# Mutating a minibinder against an SCP2 domain-containing protein

The surface covered by this binder lay mostly on helices of an SCP2 domain-containing protein from Acidilobales. It mixed hydrophobic side chains, including valine, leucine and methionine, with polar ones such as threonine, glutamine and arginine.

Target sequence: MSAVEFPSKEWAEIFCKKINENSNYKNAARGWEWPLVFKVTQLPDDLLRKYPSGNIGIKANLSEGQCYGVEFYEDASKATADFILSASFESWMKILRGELNPVTAILQGKLKLEKGSMTTLMRFTTAAVELVKSAQEASK

Starting binder, 76 residues: HPYIPIYDRALKVVEILKTPFEHDIAYKYVFKFGEELKERSKKQGGKPLTKEEQQKLFKKYKKKAEKELKEWRKNQ

A model of the two together, with the target as the first chain:
């Protein structure tokens, strides 16, 4: 039984489910009220053929520790949200495999807050770490 | 990246804290520490700080984090 491929609409739906099953995320994300877009760039050839825009967006409709839905954008430029976190496909895969800590990724510039307030995001860093753990569960 | 080992050390210190609020206070100082490392390297023409300079700066921000954690705990 193979895992669902990242990024995909099916993966994003499983991710939303895993967020709602993560009680640590719920506790850490109290006061978080903004949808978040995960932007995937530098797609490998097989994904680039499927998604010629070269940028995929996964929007998670997050509020108060719950995921109310996801939207999959074959072109990330069409996604709107108050916060956009952007990284290459390779960097996202390292994060999802547990090979790159997301906080270290931000410090190195491999994961970028493309849109939104960094001051606000810093107040919710533990929630962001838990969100990544839910994404790792979605990739199993 | 020349600062990966000290970032990893800083993150391990954050991980021993018990609550999300304590983690987020500590994470704030990890990001401020990272910003100052980058700024000092830039002032030296891109040359990384020595391990001794990194440790001194790390202790500075750790002390600031500990002070804010103590004040936060008093208000609980």
């Amino acid at each position: 039984m193979s895992a669902v491929e990242f990024p995909s609409k099916e993966w994003a739906e499983i991710f939303c489910k895993k967020i709602n099953e993560n009680s640590n995320y719920k506790n850490a994300a109290r006061g978080w009220e903004w949808p978040l877009v995960f932007k995937v760039t530098q797609l490998p050839d097989d994904l680039l053929r499927k998604y010629p825009s070269g940028n995929i967006g996964i929007k998670a409709n997050l509020s108060e520790g719950q995921c109310y839905g996801v939207e999959f954008y074959e072109d990330a430029s069409k996604a709107t949200a108050d916060f956009i976190l952007s990284a290459s496909f390779e960097s996202w895969m390292k994060i999802l495999r547990g090979e790159l800590n997301p906080v270290t990724a931000i410090l190195q510039g491999k994961l970028k807050l493309e849109k939104g307030s960094m001051t606000t995001l810093m107040r919710f860093t533990t929630a962001a770490v838990e969100l990544v753990k839910s994404a790792q569960e979605a990739s199993k | 990246h020349p600062y990966i080992p000290i970032y990893d050390r800083a993150l391990k210190v954050v991980e021993i804290l018990k609550t999300p609020f304590e983690h987020d206070i500590a994470y704030k100082y990890v990001f401020k520490f990272g910003e100052e490392l980058k700024e000092r390297s830039k002032k030296q023409g891109g040359k990384p700080l020595t391990k001794e300079e990194q440790q001194k700066l790390f202790k500075k921000y750790k002390k600031k984090a500990e002070k804010e954690l103590k004040e936060w705990r008093k208000n609980q």

All structures and effects described here were computed, and none was measured. Each step mutated the template, meaning the best design up to that point, and was judged against it. Mutated positions always belong to the binder.

## Step 1: D to G at position 24, V to P at position 30

D24 and V30 sat in helix 2 of the starting binder, which had no reliable placement on the target. The predicted effect was negative, and placement stayed uncertain. Glycine and proline both tend to disrupt helices, so either could have contributed.

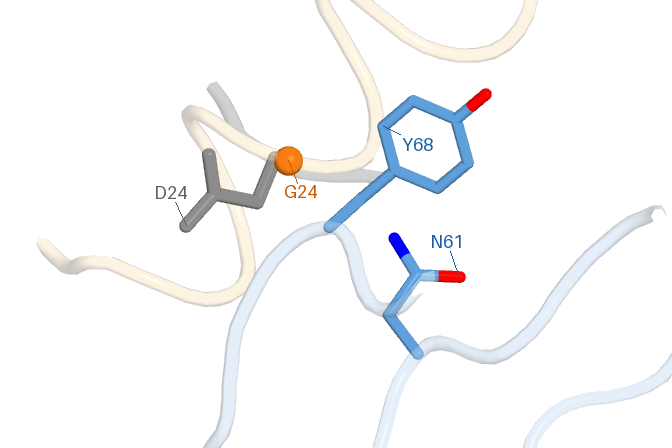
Position 24, with the old D (gray) overlaid on the new G (orange), and target N61 and Y68 in blue. Only one of the repeated predictions is pictured each time, with dashes for its possible hydrogen bonds; the text follows the consensus of the predictions, so the two can differ.

## Step 2: H to D at position 1, I to S at position 4

Neither H1, in the terminal loop, nor I4, in helix 1, had contacts that could be assigned. Predicted affinity was far higher, and this variant became the template. The binder now took a defined position, with D1 against target Q108 and S4 hydrogen bonded to it. Small polar groups plausibly suited that glutamine, though the two contributions were not separated.

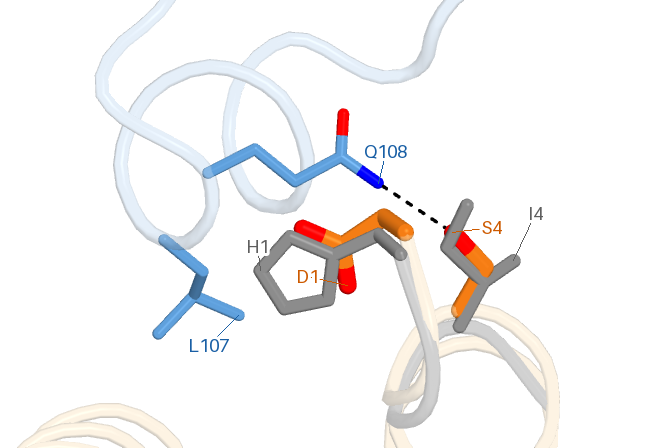
H to D at position 1 and I to S at position 4, with target L107 and Q108.

## Step 3: D to N at position 1

D1 rested against target Q108. The variant was predicted to bind far worse, and its placement became unreliable. Asparagine has nearly the shape of aspartate, which suggested that the negative charge mattered in this template.

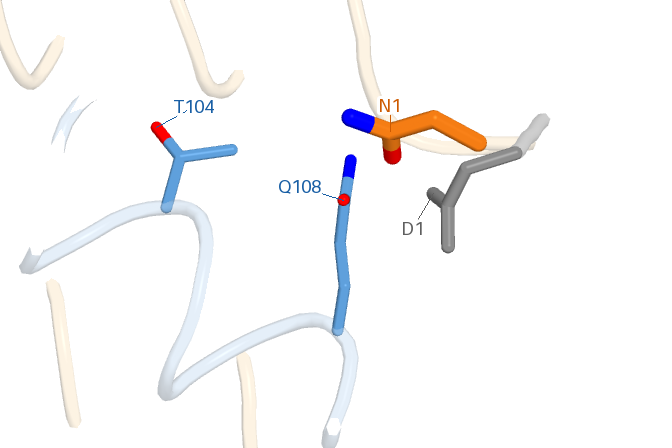
D to N at position 1, with target T104 and Q108.

## Step 4: L to F at position 11, D to K at position 24

L11, in helix 1, touched target N101 and V103. D24 hydrogen bonded to the target backbone at T125 and T126, and to the T126 side chain. The pair was predicted to destabilize the complex greatly. No dependable arrangement remained. Lysine cannot accept hydrogen bonds as aspartate does, and phenylalanine may have been too bulky.

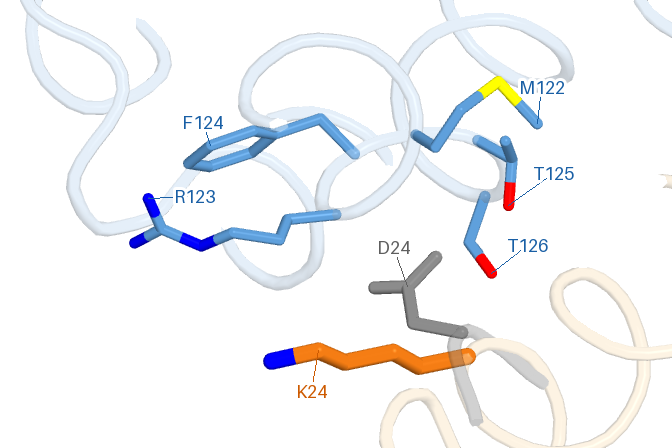
D to K at position 24, with target M122 through T126.

## Step 5: D to S at position 1, F to S at position 31

D1 contacted target Q108, while F31, in helix 2, nestled among target V103, I106, L107, M118, M122 and T125. The predicted effect was strongly negative, leaving the binder without a clear position. Serine probably could not cover that hydrophobic patch, but losing D1 may also have counted.

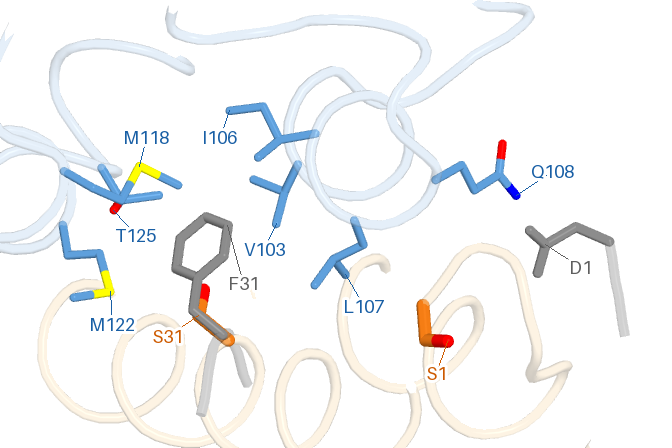
Serine at positions 1 and 31, with target V103, L107, Q108 and M122.

## Step 6: Y to R at position 7, L to S at position 11

From helix 1, Y7 leaned on target L107, and L11 on target N101 and V103. Predicted affinity was much lower. The new contacts could not be resolved, but a charged residue and a small polar one were likely poor partners for leucine and valine.

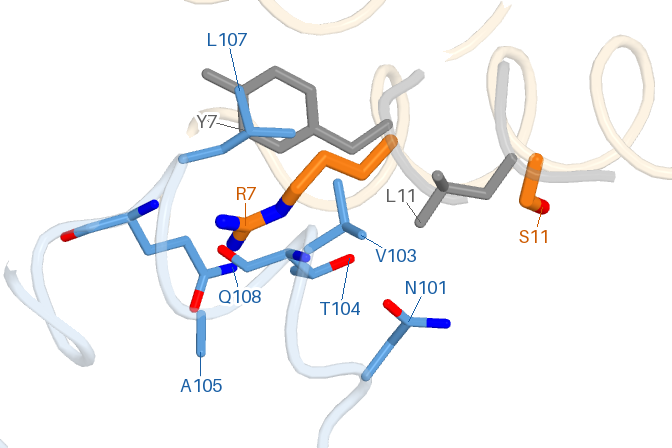
Y to R at position 7 and L to S at position 11, with target N101, V103 and L107.

## Step 7: F to H at position 31

F31 covered the hydrophobic patch around target I106 and M122. This single mutation was predicted to be very harmful, and the binder lost its defined placement. Histidine kept an aromatic ring, so its polarity or smaller size was the likely problem.

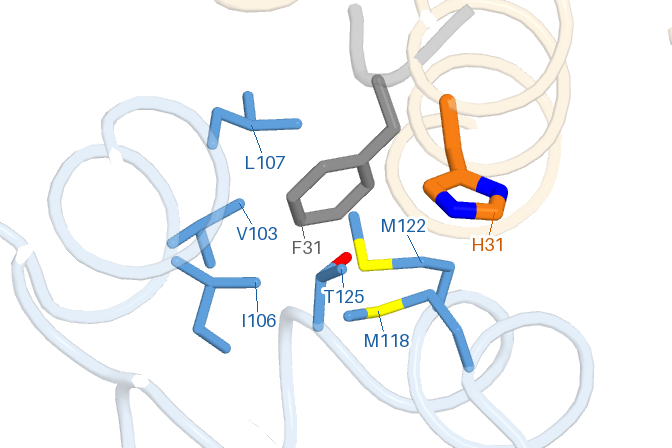
F to H at position 31, with target V103, I106, L107, M118, M122 and T125.

## Step 8: D to E at position 24

D24 formed hydrogen bonds with target T125 and T126. With glutamate, the design was predicted to bind worse. E24 lay against target R123 without those bonds. The charge was unchanged, pointing to the extra length as the cause.

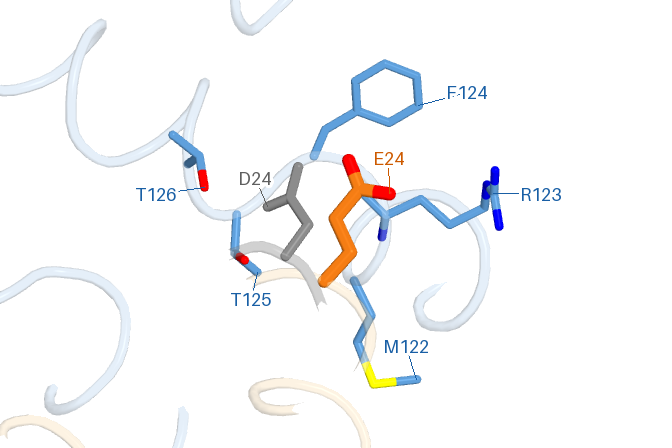
D to E at position 24, with target M122 through T126.

## Step 9: F to E at position 21

F21, in helix 2, made no consistent contact with the target. The predicted effect was strongly positive, and the mutation joined the template. E21 also lacked a consistent partner, although binder P20 now touched target T126. Replacing an exposed hydrophobic group may have helped, but the contacts did not explain so large a gain.

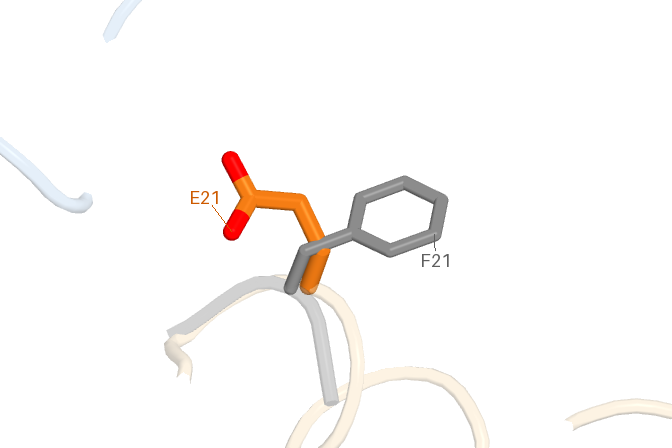
F to E at position 21, with no target residue close enough to draw.

## Step 10: D to N at position 1, P to I at position 20

D1 touched target Q108, and P20, in helix 2, touched target T126. Together the mutations were predicted to destabilize the complex. N1 still met Q108, and I20 reached target N27 and A28 as well as T126. Step 3 made N1 a suspect, though I20 was never tested alone.

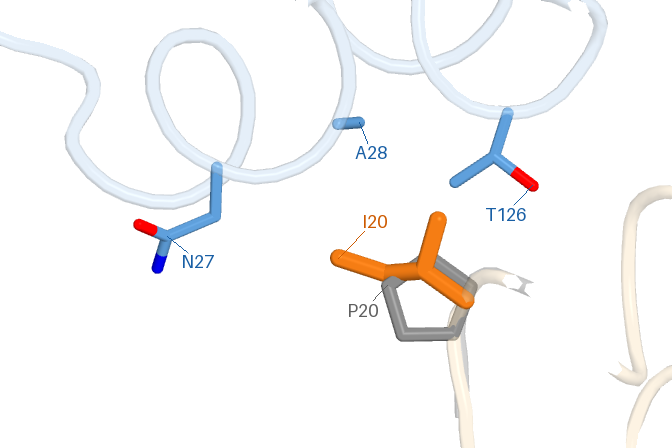
P to I at position 20, with target N27, A28 and T126.

## Step 11: H to K at position 23

H23, in helix 2, only grazed target T126. Predicted affinity was higher, and the lysine was carried forward. K23 made equally little contact, so the interface offered no clear explanation. Lysine's greater preference for helices was one possibility.

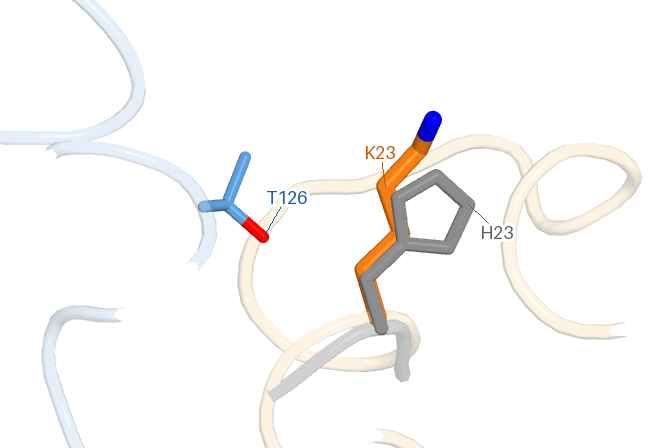
H to K at position 23, with target T126.

## Step 12: D to E at position 24

In the updated template, D24 touched target R123 and F124 besides bonding to T125 and T126. The predicted effect was strongly negative. E24 kept the hydrogen bonds this time, but lost R123, and binder F31 lost target M118. Accommodating the longer side chain may have shifted helix 2.

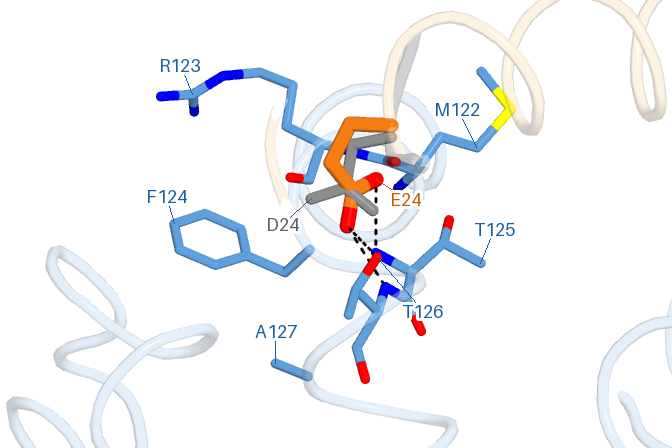
D to E at position 24, with target M122 through A127.

## Step 13: S to E at position 4

S4 hydrogen bonded to target Q108. Predicted affinity was about the same, and the template kept serine. E4 only brushed Q108, but binder D1 gained a hydrogen bond to it, which may have compensated.

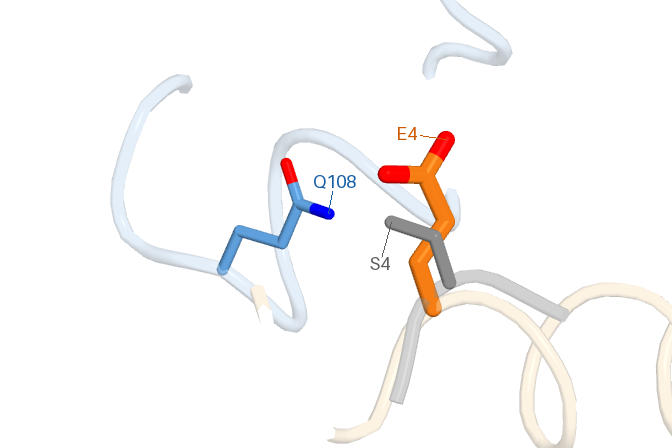
S to E at position 4, with target Q108.

## Step 14: F to N at position 31

F31 spanned the target's hydrophobic patch. The asparagine variant was predicted to bind much worse. Of the former partners, N31 retained only target M122. Like histidine, it was probably too small and polar for this surface.

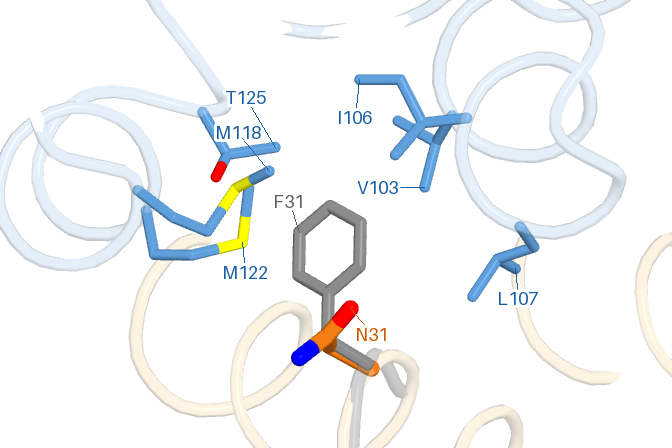
F to N at position 31, with target V103, I106, L107, M118, M122 and T125.

## Step 15: P to T at position 20

By now P20 lay against target N27, A28 and T126. The mutation was predicted to be harmless but no better, so proline stayed. T20 hydrogen bonded to N27 and kept the other two contacts, while binder D24 lost target F124. Gain and loss perhaps cancelled.

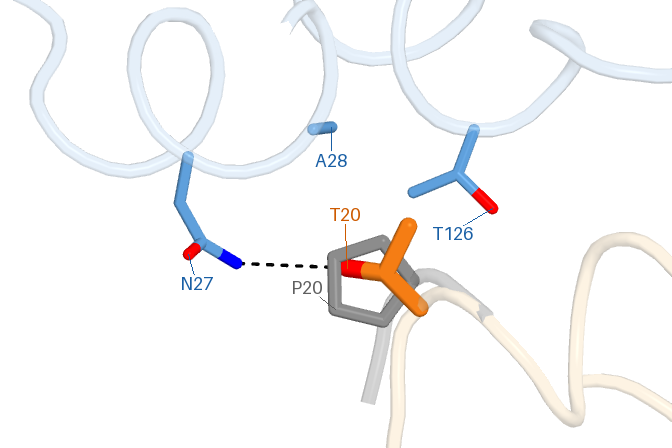
P to T at position 20, with target N27, A28 and T126.

## Step 16: D to N at position 24

D24 engaged the target from R123 to T126. The predicted effect was neutral, and aspartate was retained. N24 preserved those contacts and added a hydrogen bond to the R123 backbone. Length and hydrogen bonding therefore seemed more important here than charge.

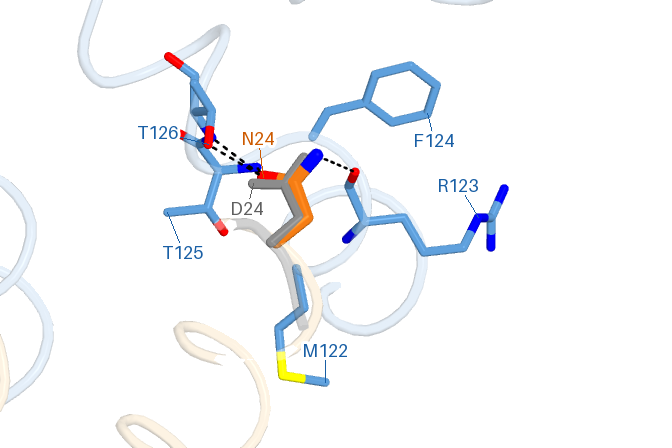
D to N at position 24, with target M122 through T126.

## Step 17: K to L at position 38

K38, in helix 2, hydrogen bonded to the backbone of target L107. Predicted affinity hardly moved, and the template was unchanged. L38 scarcely reached L107. The lost bond was presumably worth little, as is common when water competes for the same groups.

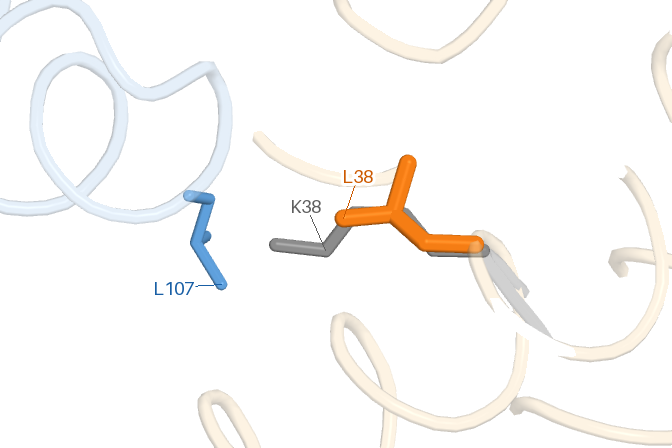
K to L at position 38, with target L107.

## Step 18: P to H at position 20

P20 contacted target N27, A28 and T126. The variant was predicted to bind about equally well and was not adopted. H20 kept these partners and added a hydrogen bond to N27, suggesting a tolerant site where that bond brought little.

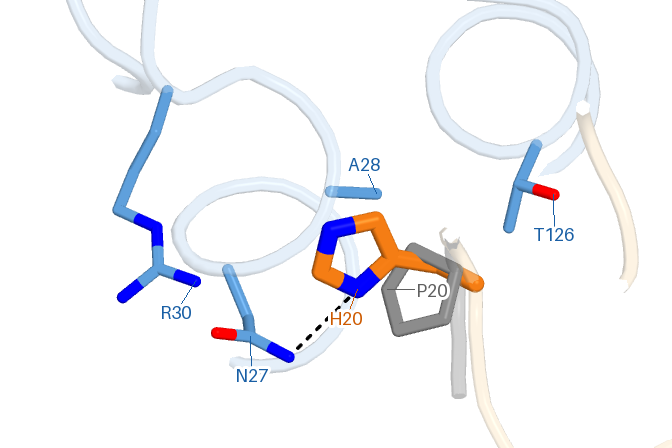
P to H at position 20, with target N27, A28, R30 and T126.

## Step 19: D to M at position 24, Y to I at position 27

D24 bonded to target T125 and T126, and binder Y27, one turn along helix 2, rested on both and on target V103. The pair was predicted to be severely harmful, and no trustworthy placement emerged. Methionine probably could not replace the hydrogen bonds, and isoleucine offered less surface than tyrosine. Either loss might have been responsible.

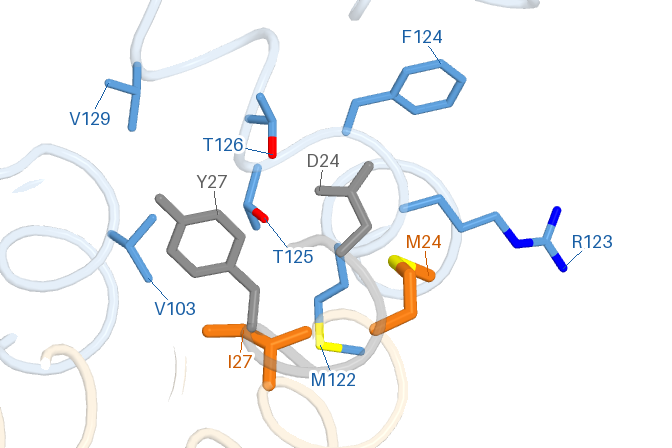
D to M at position 24 and Y to I at position 27, with target V103, T125 and T126.

## The best design

The best of the series was the template from step 11, which differed from the start by carrying D1, S4, E21 and K23. It was predicted to bind far better than the start, with a confidently modelled interface. In this complex E21 formed a salt bridge with target R30, a contact not established at step 9.

Final sequence: DPYSPIYDRALKVVEILKTPEEKDIAYKYVFKFGEELKERSKKQGGKPLTKEEQQKLFKKYKKKAEKELKEWRKNQ

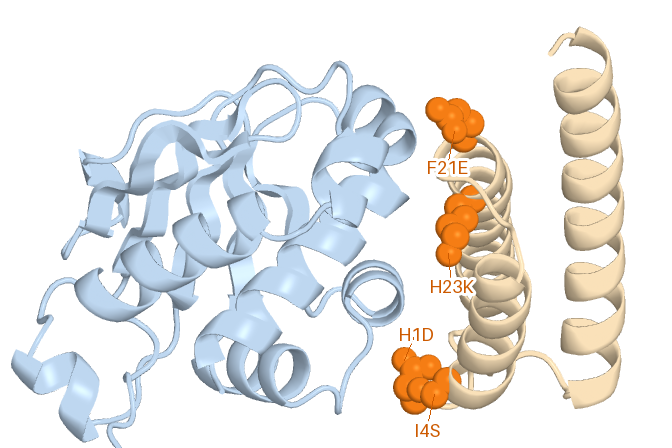
The whole final complex, with the target pale blue, the binder pale orange and the mutated side chains as orange spheres.

## What this target wanted from a binder

The predictions favored a large hydrophobic side chain, here phenylalanine, at binder position 31, over target V103, I106, L107, M118 and M122. At position 24 they favored a short hydrogen bond acceptor, aspartate or asparagine, facing target T125 and T126. Binder Y7, L11 and Y27 added packing, although each was mutated only alongside another residue.

Near target Q108, the preference was for aspartate at position 1 and a polar residue at position 4. Glutamate at 21 and lysine at 23 were predicted to be helpful for less certain reasons, while positions 20 and 38 tolerated the single mutations tried.

The changes to avoid, by these predictions, were smaller polar residues at 31, longer side chains at 24, loss of the charge at 1, and probably glycine or proline in the middle of helix 2.